The target was a bacterial protein containing a fumarase C C-terminal domain, and the sequence used may be just one domain of it. Its site combined helices and connecting loops, with hydrophobic side chains, exposed backbone and charges of both signs. Every structure and binding outcome here came from computation, and none was measured.

Target sequence: MGLEARKDNIKRHLEDSLMTVTALTPKLGYDRAVQVAMTAFEKNISLREAVIILGLLSAEEFDDAVKFERMLGYKR

Starting antibody Fv: VH: QVQLQQSGPELVKPGASVKISCKASGYNFIDKFINWVKQRPGQGLEWIGRIVALRSHTNYSEKFKGKATLTADKSSSTAYMHLSSLTSVDSAVYFCARQGTGGGSFNPMDYWGQGTSVTVSS VL: DILLTQSPAILSVSPGERVSLSCRASQSISDKLHWYQQRTNGSPRPLIKYASTLESGIPSRFSGSGSGTDFTLNINSVESEDIADYFCQQNFGMIDTFGAGTKLELK

Residues are numbered sequentially along each chain, without an antibody numbering scheme. The heavy chain made most of the starting contacts, with CDR-H1 and CDR-H2 against the helix carrying target Arg48, Glu49, Ile52 and Ile53, and CDR-H3 along the loop beyond it. Each mutant was compared with its parent, the best design up to then.

The first mutant changed heavy-chain Gly102 to Asn, at a CDR-H3 position that only grazed target Glu61. Predicted affinity decreased sharply. No reliable bound structure emerged, perhaps because this part of the loop had little room for an amide side chain.

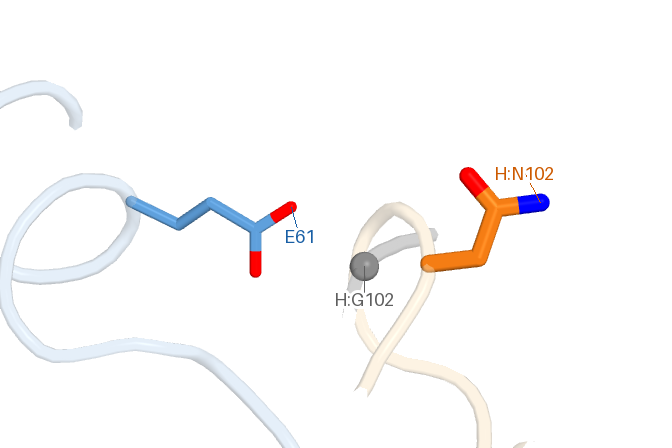
Heavy-chain Gly102 to Asn beside target Glu61, with the old residue gray, the new one orange and target residues blue, as in the other close-ups. Throughout, dashed lines are the polar contacts of just the one model drawn; the text goes by what most predictions agree on, which may be fewer bonds.

Heavy-chain Arg55 to Asn replaced a CDR-H2 residue that lay against target Ile45 and Glu49 and formed a salt bridge with the latter. Predicted affinity hardly moved, and the parent was kept. Asn only brushed target Glu49 and Ile53, and the antibody shifted, losing the salt bridge from heavy-chain Asp31 to target Arg48 but gaining packing on target Ile53 and Gly55. These changes may have offset each other.

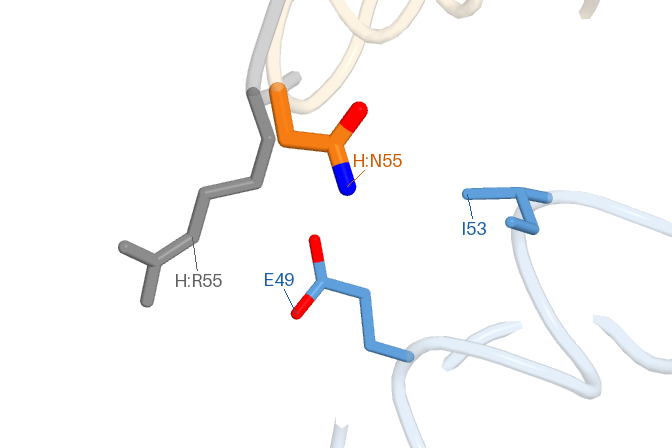
Heavy-chain Arg55 to Asn near target Glu49 and Ile53, with the parent superimposed on the mutant's pose.

Next door, heavy-chain Leu54 to Tyr altered a residue resting on target Glu49 and Ile52. This mutant was expected to bind about as well as the parent, which stayed. Tyr kept only the Ile52 contact. The antibody again moved and lost its salt bridge to target Arg48, while new packing by heavy-chain Phe33 and Val52 possibly compensated.

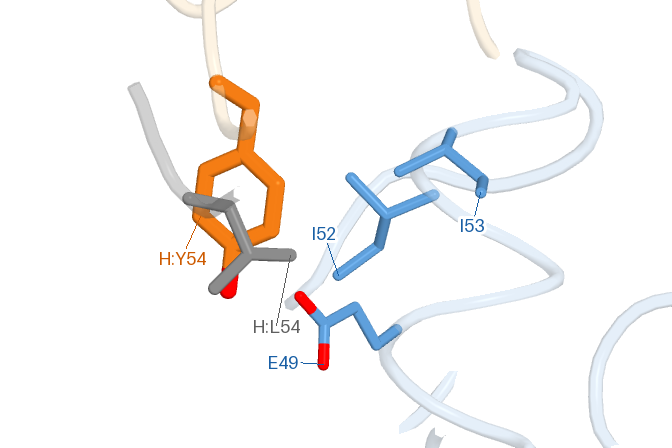
Heavy-chain Leu54 to Tyr with target Glu49, Ile52 and Ile53.

Heavy-chain Gly102 to Ser revisited the position at the edge of target Glu61. The predicted stability of the complex was essentially unchanged, so Ser was not adopted. It lightly touched target Leu56 and Glu61, and heavy-chain Thr101 gained a hydrogen bond to the backbone of target Leu57, although the Arg48 salt bridge was lost. Ser was apparently small enough to fit where Asn was not.

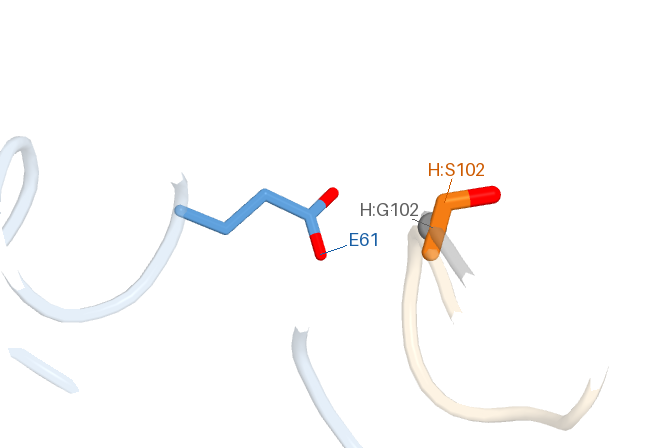
Heavy-chain Gly102 to Ser beside target Glu61.

Further along CDR-H3, heavy-chain Gly104 to Lys changed a residue whose backbone hydrogen-bonded to target Arg32. The mutation was predicted to destabilize the complex severely. The antibody had no dependable placement, and repulsion between Lys and that arginine was a plausible cause.

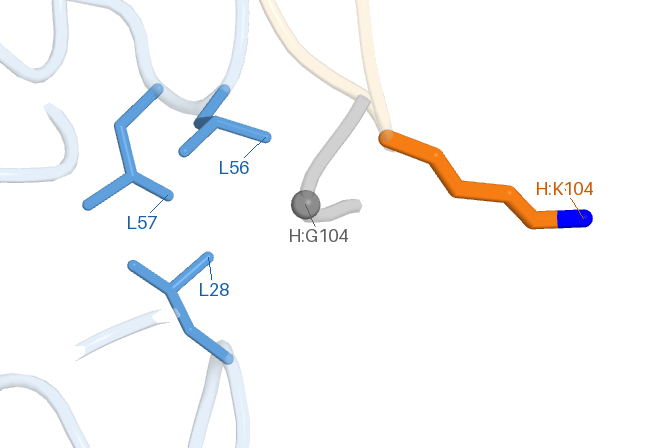
Heavy-chain Gly104 to Lys with target Leu28, Leu56 and Leu57.

In CDR-H1, heavy-chain Phe33 to Pro replaced a ring that sat on target Ile53. This was expected to be a much weaker binder. Its binding mode was unresolved, but Pro would remove the aromatic surface and constrain the backbone, and either could have mattered.

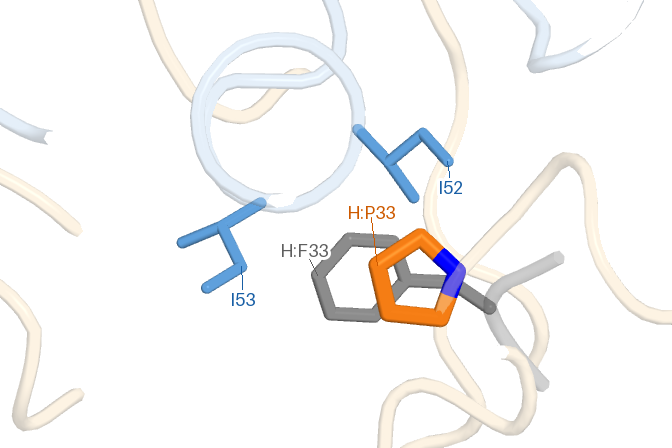
Heavy-chain Phe33 to Pro near target Ile52 and Ile53.

Heavy-chain Asp31 to Glu lengthened the CDR-H1 acid that paired with target Arg48 and leaned on target Ile52 and Ala59. Predicted affinity increased greatly, and this mutant became the parent. Glu kept the salt bridge but gave up that packing, while heavy-chain Thr101 settled against target Gly55 and hydrogen-bonded to the backbone of target Leu57 and Ser58. The extra reach probably let the salt bridge and these CDR-H3 contacts form together.

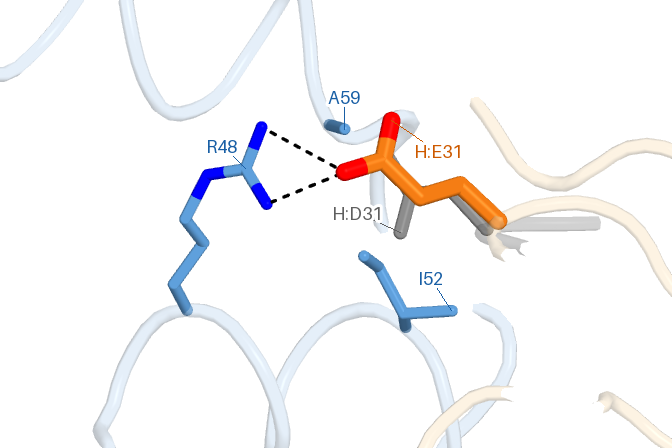
Heavy-chain Asp31 to Glu with target Arg48, Ile52 and Ala59.

Heavy-chain Leu54 to Ile then reshaped the side chain lying on target Glu49 and Ile52. The mutation was predicted to strengthen binding and was carried forward. Ile retained those contacts and also reached target Ile45 and Ile53, suggesting that its branching suited this hydrophobic patch. Heavy-chain Arg55 traded its salt bridge with target Glu49 for a hydrogen bond to the backbone of target Asn44.

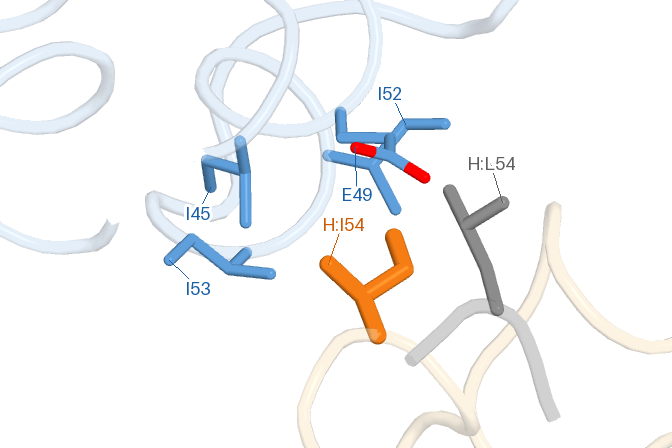
Heavy-chain Leu54 to Ile among target Ile45, Glu49, Ile52 and Ile53.

The next mutant combined heavy-chain Glu31 to Arg with heavy-chain Gly102 to Ser. In the parent, Glu31 paired with target Arg48, touched Ala59 and lay near the like-charged Glu60, while Gly102 skimmed target Leu56 to Ser58 and Glu61. The pair was expected to reduce affinity drastically. No trustworthy complex was obtained. Placing Arg opposite target Arg48 was the likelier cause, since Ser had been tolerated alone, albeit in an earlier parent.

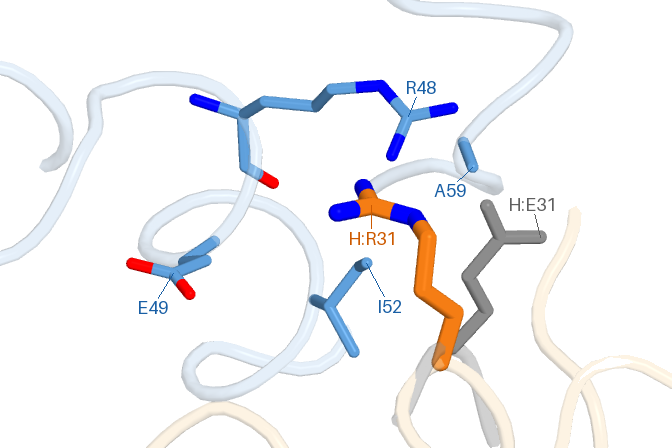
Heavy-chain Glu31 to Arg, superimposed on the parent's pose, with target Arg48, Glu49, Ile52 and Ala59.

Heavy-chain Gly102 to Lys put a long cation at the same position, which lightly touched the target loop and Glu61. Binding was predicted to weaken greatly. Lys merely grazed Glu61, and heavy-chain Thr101 and Ser105 lost their backbone hydrogen bonds to target Ser58 and Gly55, respectively. Its bulk probably disturbed the close fit between the loops.

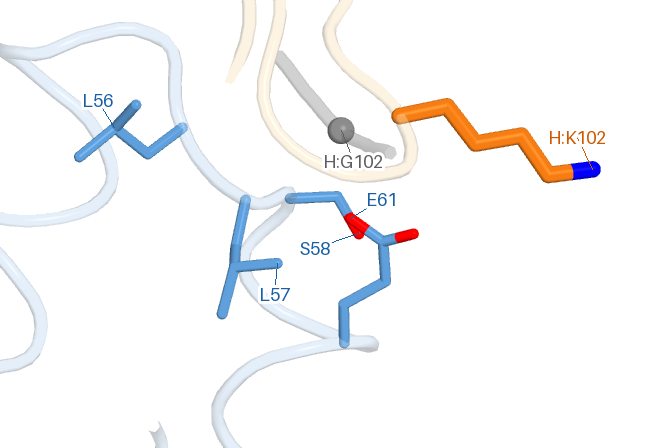
Heavy-chain Gly102 to Lys with target Leu56, Leu57, Ser58 and Glu61.

Heavy-chain Phe106 to Thr changed a CDR-H3 residue that covered target Leu54 and Gly55 and shared a backbone hydrogen bond with the glycine. A large decrease in predicted affinity followed. The pose was uncertain, but a small polar side chain would presumably cover little of that surface.

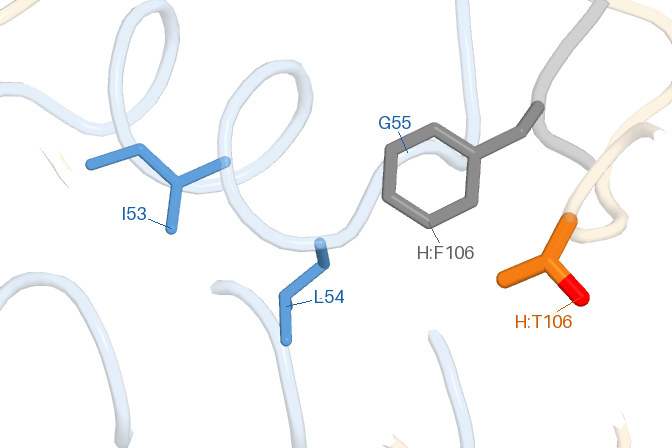
Heavy-chain Phe106 to Thr near target Ile53, Leu54 and Gly55.

Heavy-chain Val52 to Ala was paired with heavy-chain Ser105 to Thr. Val52 had brushed target Ile52 and Ile53, and Ser105 had bonded backbone to backbone with target Gly55. Together they were predicted to destabilize the complex greatly. Without a reliable structure or single mutants, lost hydrophobic bulk in CDR-H2 could not be distinguished from crowding in CDR-H3.

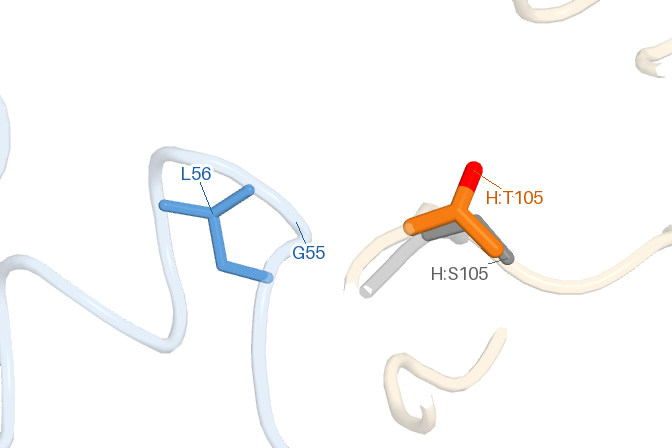
Heavy-chain Ser105 to Thr with target Gly55 and Leu56.

Another mutant joined heavy-chain Arg55 to Tyr with heavy-chain Gly103 to Lys. Arg55 had rested on target Ile45 and bonded to the Asn44 backbone, while the Gly103 backbone bonded to target Glu61. A far weaker binder was expected. No convincing pose was found, and either substitution could have been responsible.

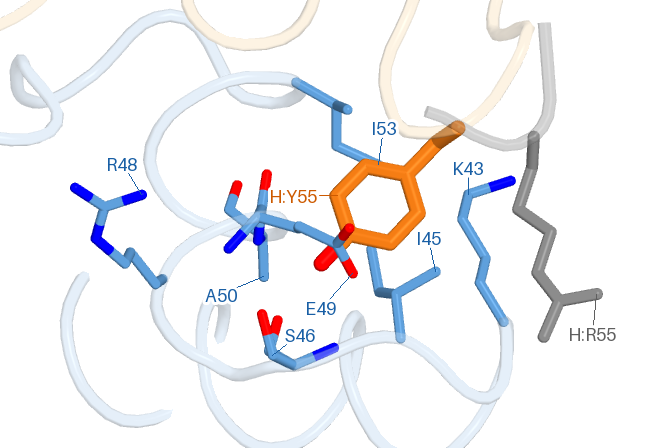
Heavy-chain Arg55 to Tyr, superimposed on the parent's pose, with nearby target residues including Lys43, Ile45, Glu49 and Ile53.

Heavy-chain Glu31 to Met removed the charge from the residue that paired with target Arg48 and touched Ala59. This was expected to reduce affinity. Met still packed on Ala59, but the salt bridge was gone and heavy-chain Ile54 lost contact with target Ile53. Length alone seemed insufficient without the carboxylate.

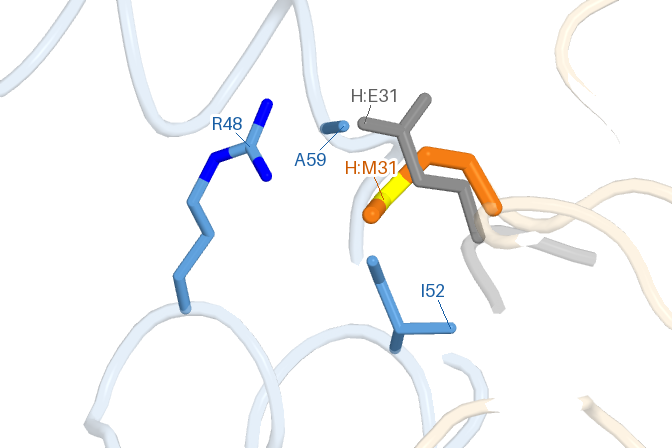
Heavy-chain Glu31 to Met with target Arg48, Ile52 and Ala59.

In CDR-H2, heavy-chain His57 to Tyr enlarged a ring that lay against target Ile53. Predicted affinity fell steeply. The complex could not be modelled with confidence, possibly because the longer ring did not fit there.

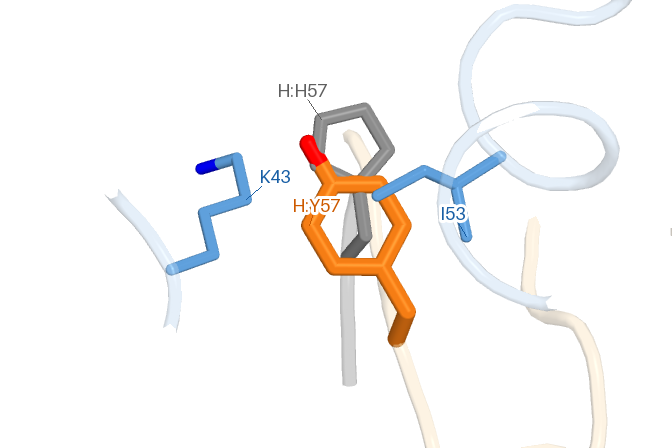
Heavy-chain His57 to Tyr near target Lys43 and Ile53.

Heavy-chain Phe33 to Tyr came together with heavy-chain Gly104 to Leu. Phe33 had packed on target Ile52 and Ile53, and the Gly104 backbone had bonded to target Arg32 and Leu56. The pair was predicted to stabilize the complex, and this mutant became the parent. Tyr stayed on Ile53 and hydrogen-bonded to its backbone, while Leu kept the Leu56 bond and packed on target Leu28 and Arg32. Elsewhere, heavy-chain Arg55 gained a bond to the target Lys43 backbone, and heavy-chain Phe106 lost its contact with target Leu54 and its bond to Gly55. Neither mutation could be credited alone, but the fit of Leu suggested that charge, more than size, had counted against Lys at position 104.

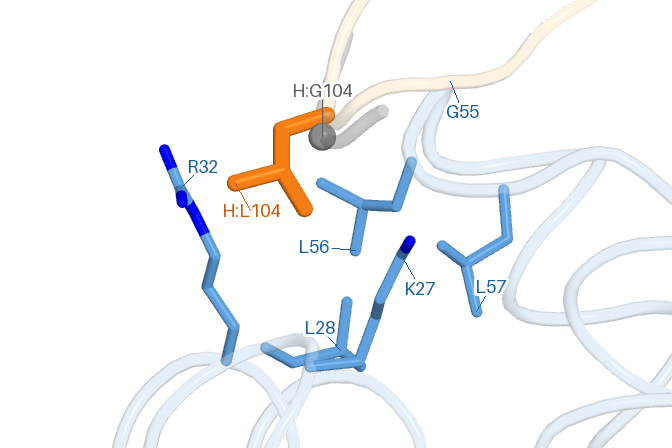
Heavy-chain Gly104 to Leu with target Lys27, Leu28, Arg32, Gly55, Leu56 and Leu57.

Heavy-chain Pro108 to Ala and light-chain Asn91 to Ser changed CDR-H3 and CDR-L3 residues with no persistent target contact. Predicted affinity stayed about level, and the parent was retained. Neither replacement engaged the target, which was consistent with the lack of effect.

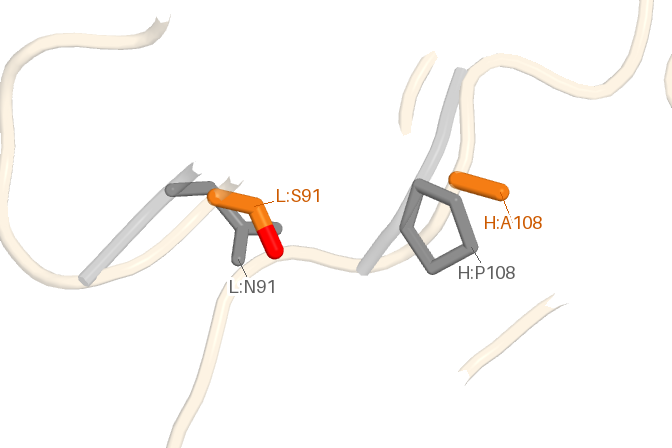
Heavy-chain Pro108 to Ala and light-chain Asn91 to Ser, with no target residue close enough to draw.

Heavy-chain Ser56 to Asp introduced a charge at a CDR-H2 position that also lacked steady target contact. It was predicted to weaken binding substantially. No reliable pose emerged, and direct contacts offered no explanation.

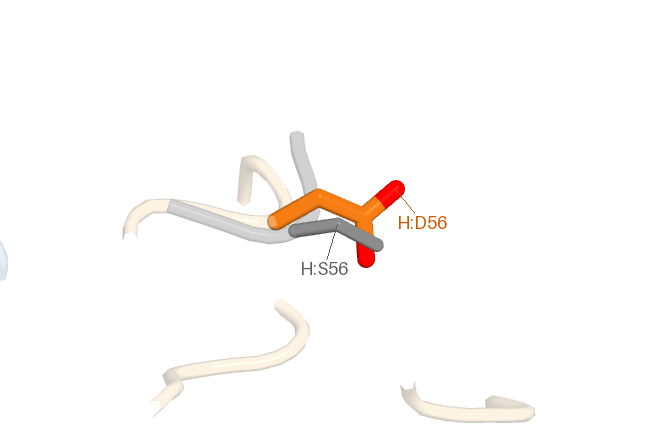
Heavy-chain Ser56 to Asp, superimposed on the parent's pose, with no target residue close enough to draw.

The best design therefore carried four heavy-chain mutations: Asp31 to Glu, Phe33 to Tyr, Leu54 to Ile and Gly104 to Leu. It was expected to be a much stronger binder than the starting antibody, although its modelled interface was only moderately certain.

Final antibody Fv: VH: QVQLQQSGPELVKPGASVKISCKASGYNFIEKYINWVKQRPGQGLEWIGRIVAIRSHTNYSEKFKGKATLTADKSSSTAYMHLSSLTSVDSAVYFCARQGTGGLSFNPMDYWGQGTSVTVSS VL: DILLTQSPAILSVSPGERVSLSCRASQSISDKLHWYQQRTNGSPRPLIKYASTLESGIPSRFSGSGSGTDFTLNINSVESEDIADYFCQQNFGMIDTFGAGTKLELK

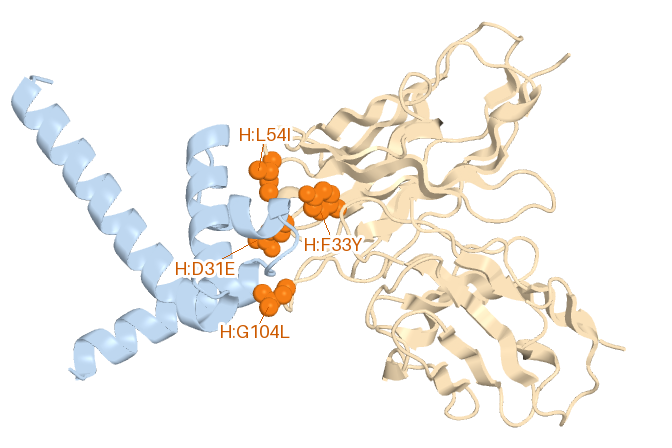
The whole final complex, with the target pale blue, the antibody pale orange and the side chains that differ from the start as orange spheres.

For this target, the predictions favored an acid with the reach of Glu at heavy-chain 31, facing target Arg48, and a branched hydrophobic Ile at heavy-chain 54, on the patch formed by target Ile45, Ile52 and Ile53. Around target Ile53 they favored an aromatic ring at heavy-chain 33 and His over Tyr at heavy-chain 57. Heavy-chain Arg55 bonded to target backbone, and its salt bridge appeared dispensable.

In CDR-H3, they favored close hydrogen bonding to the backbone of target Gly55 to Ser58, with heavy-chain Thr101 and Ser105 retained, Gly or Ser at 102 and Phe at 106. Leu at heavy-chain 104 suited target Leu28 and Arg32, though it was tested only alongside heavy-chain Tyr33. The heavy-chain changes they disfavored were positive charge opposite the target's arginines, loss of the acid at 31, larger side chains at 102, removal of the rings at 33 or 106, and Asp at 56.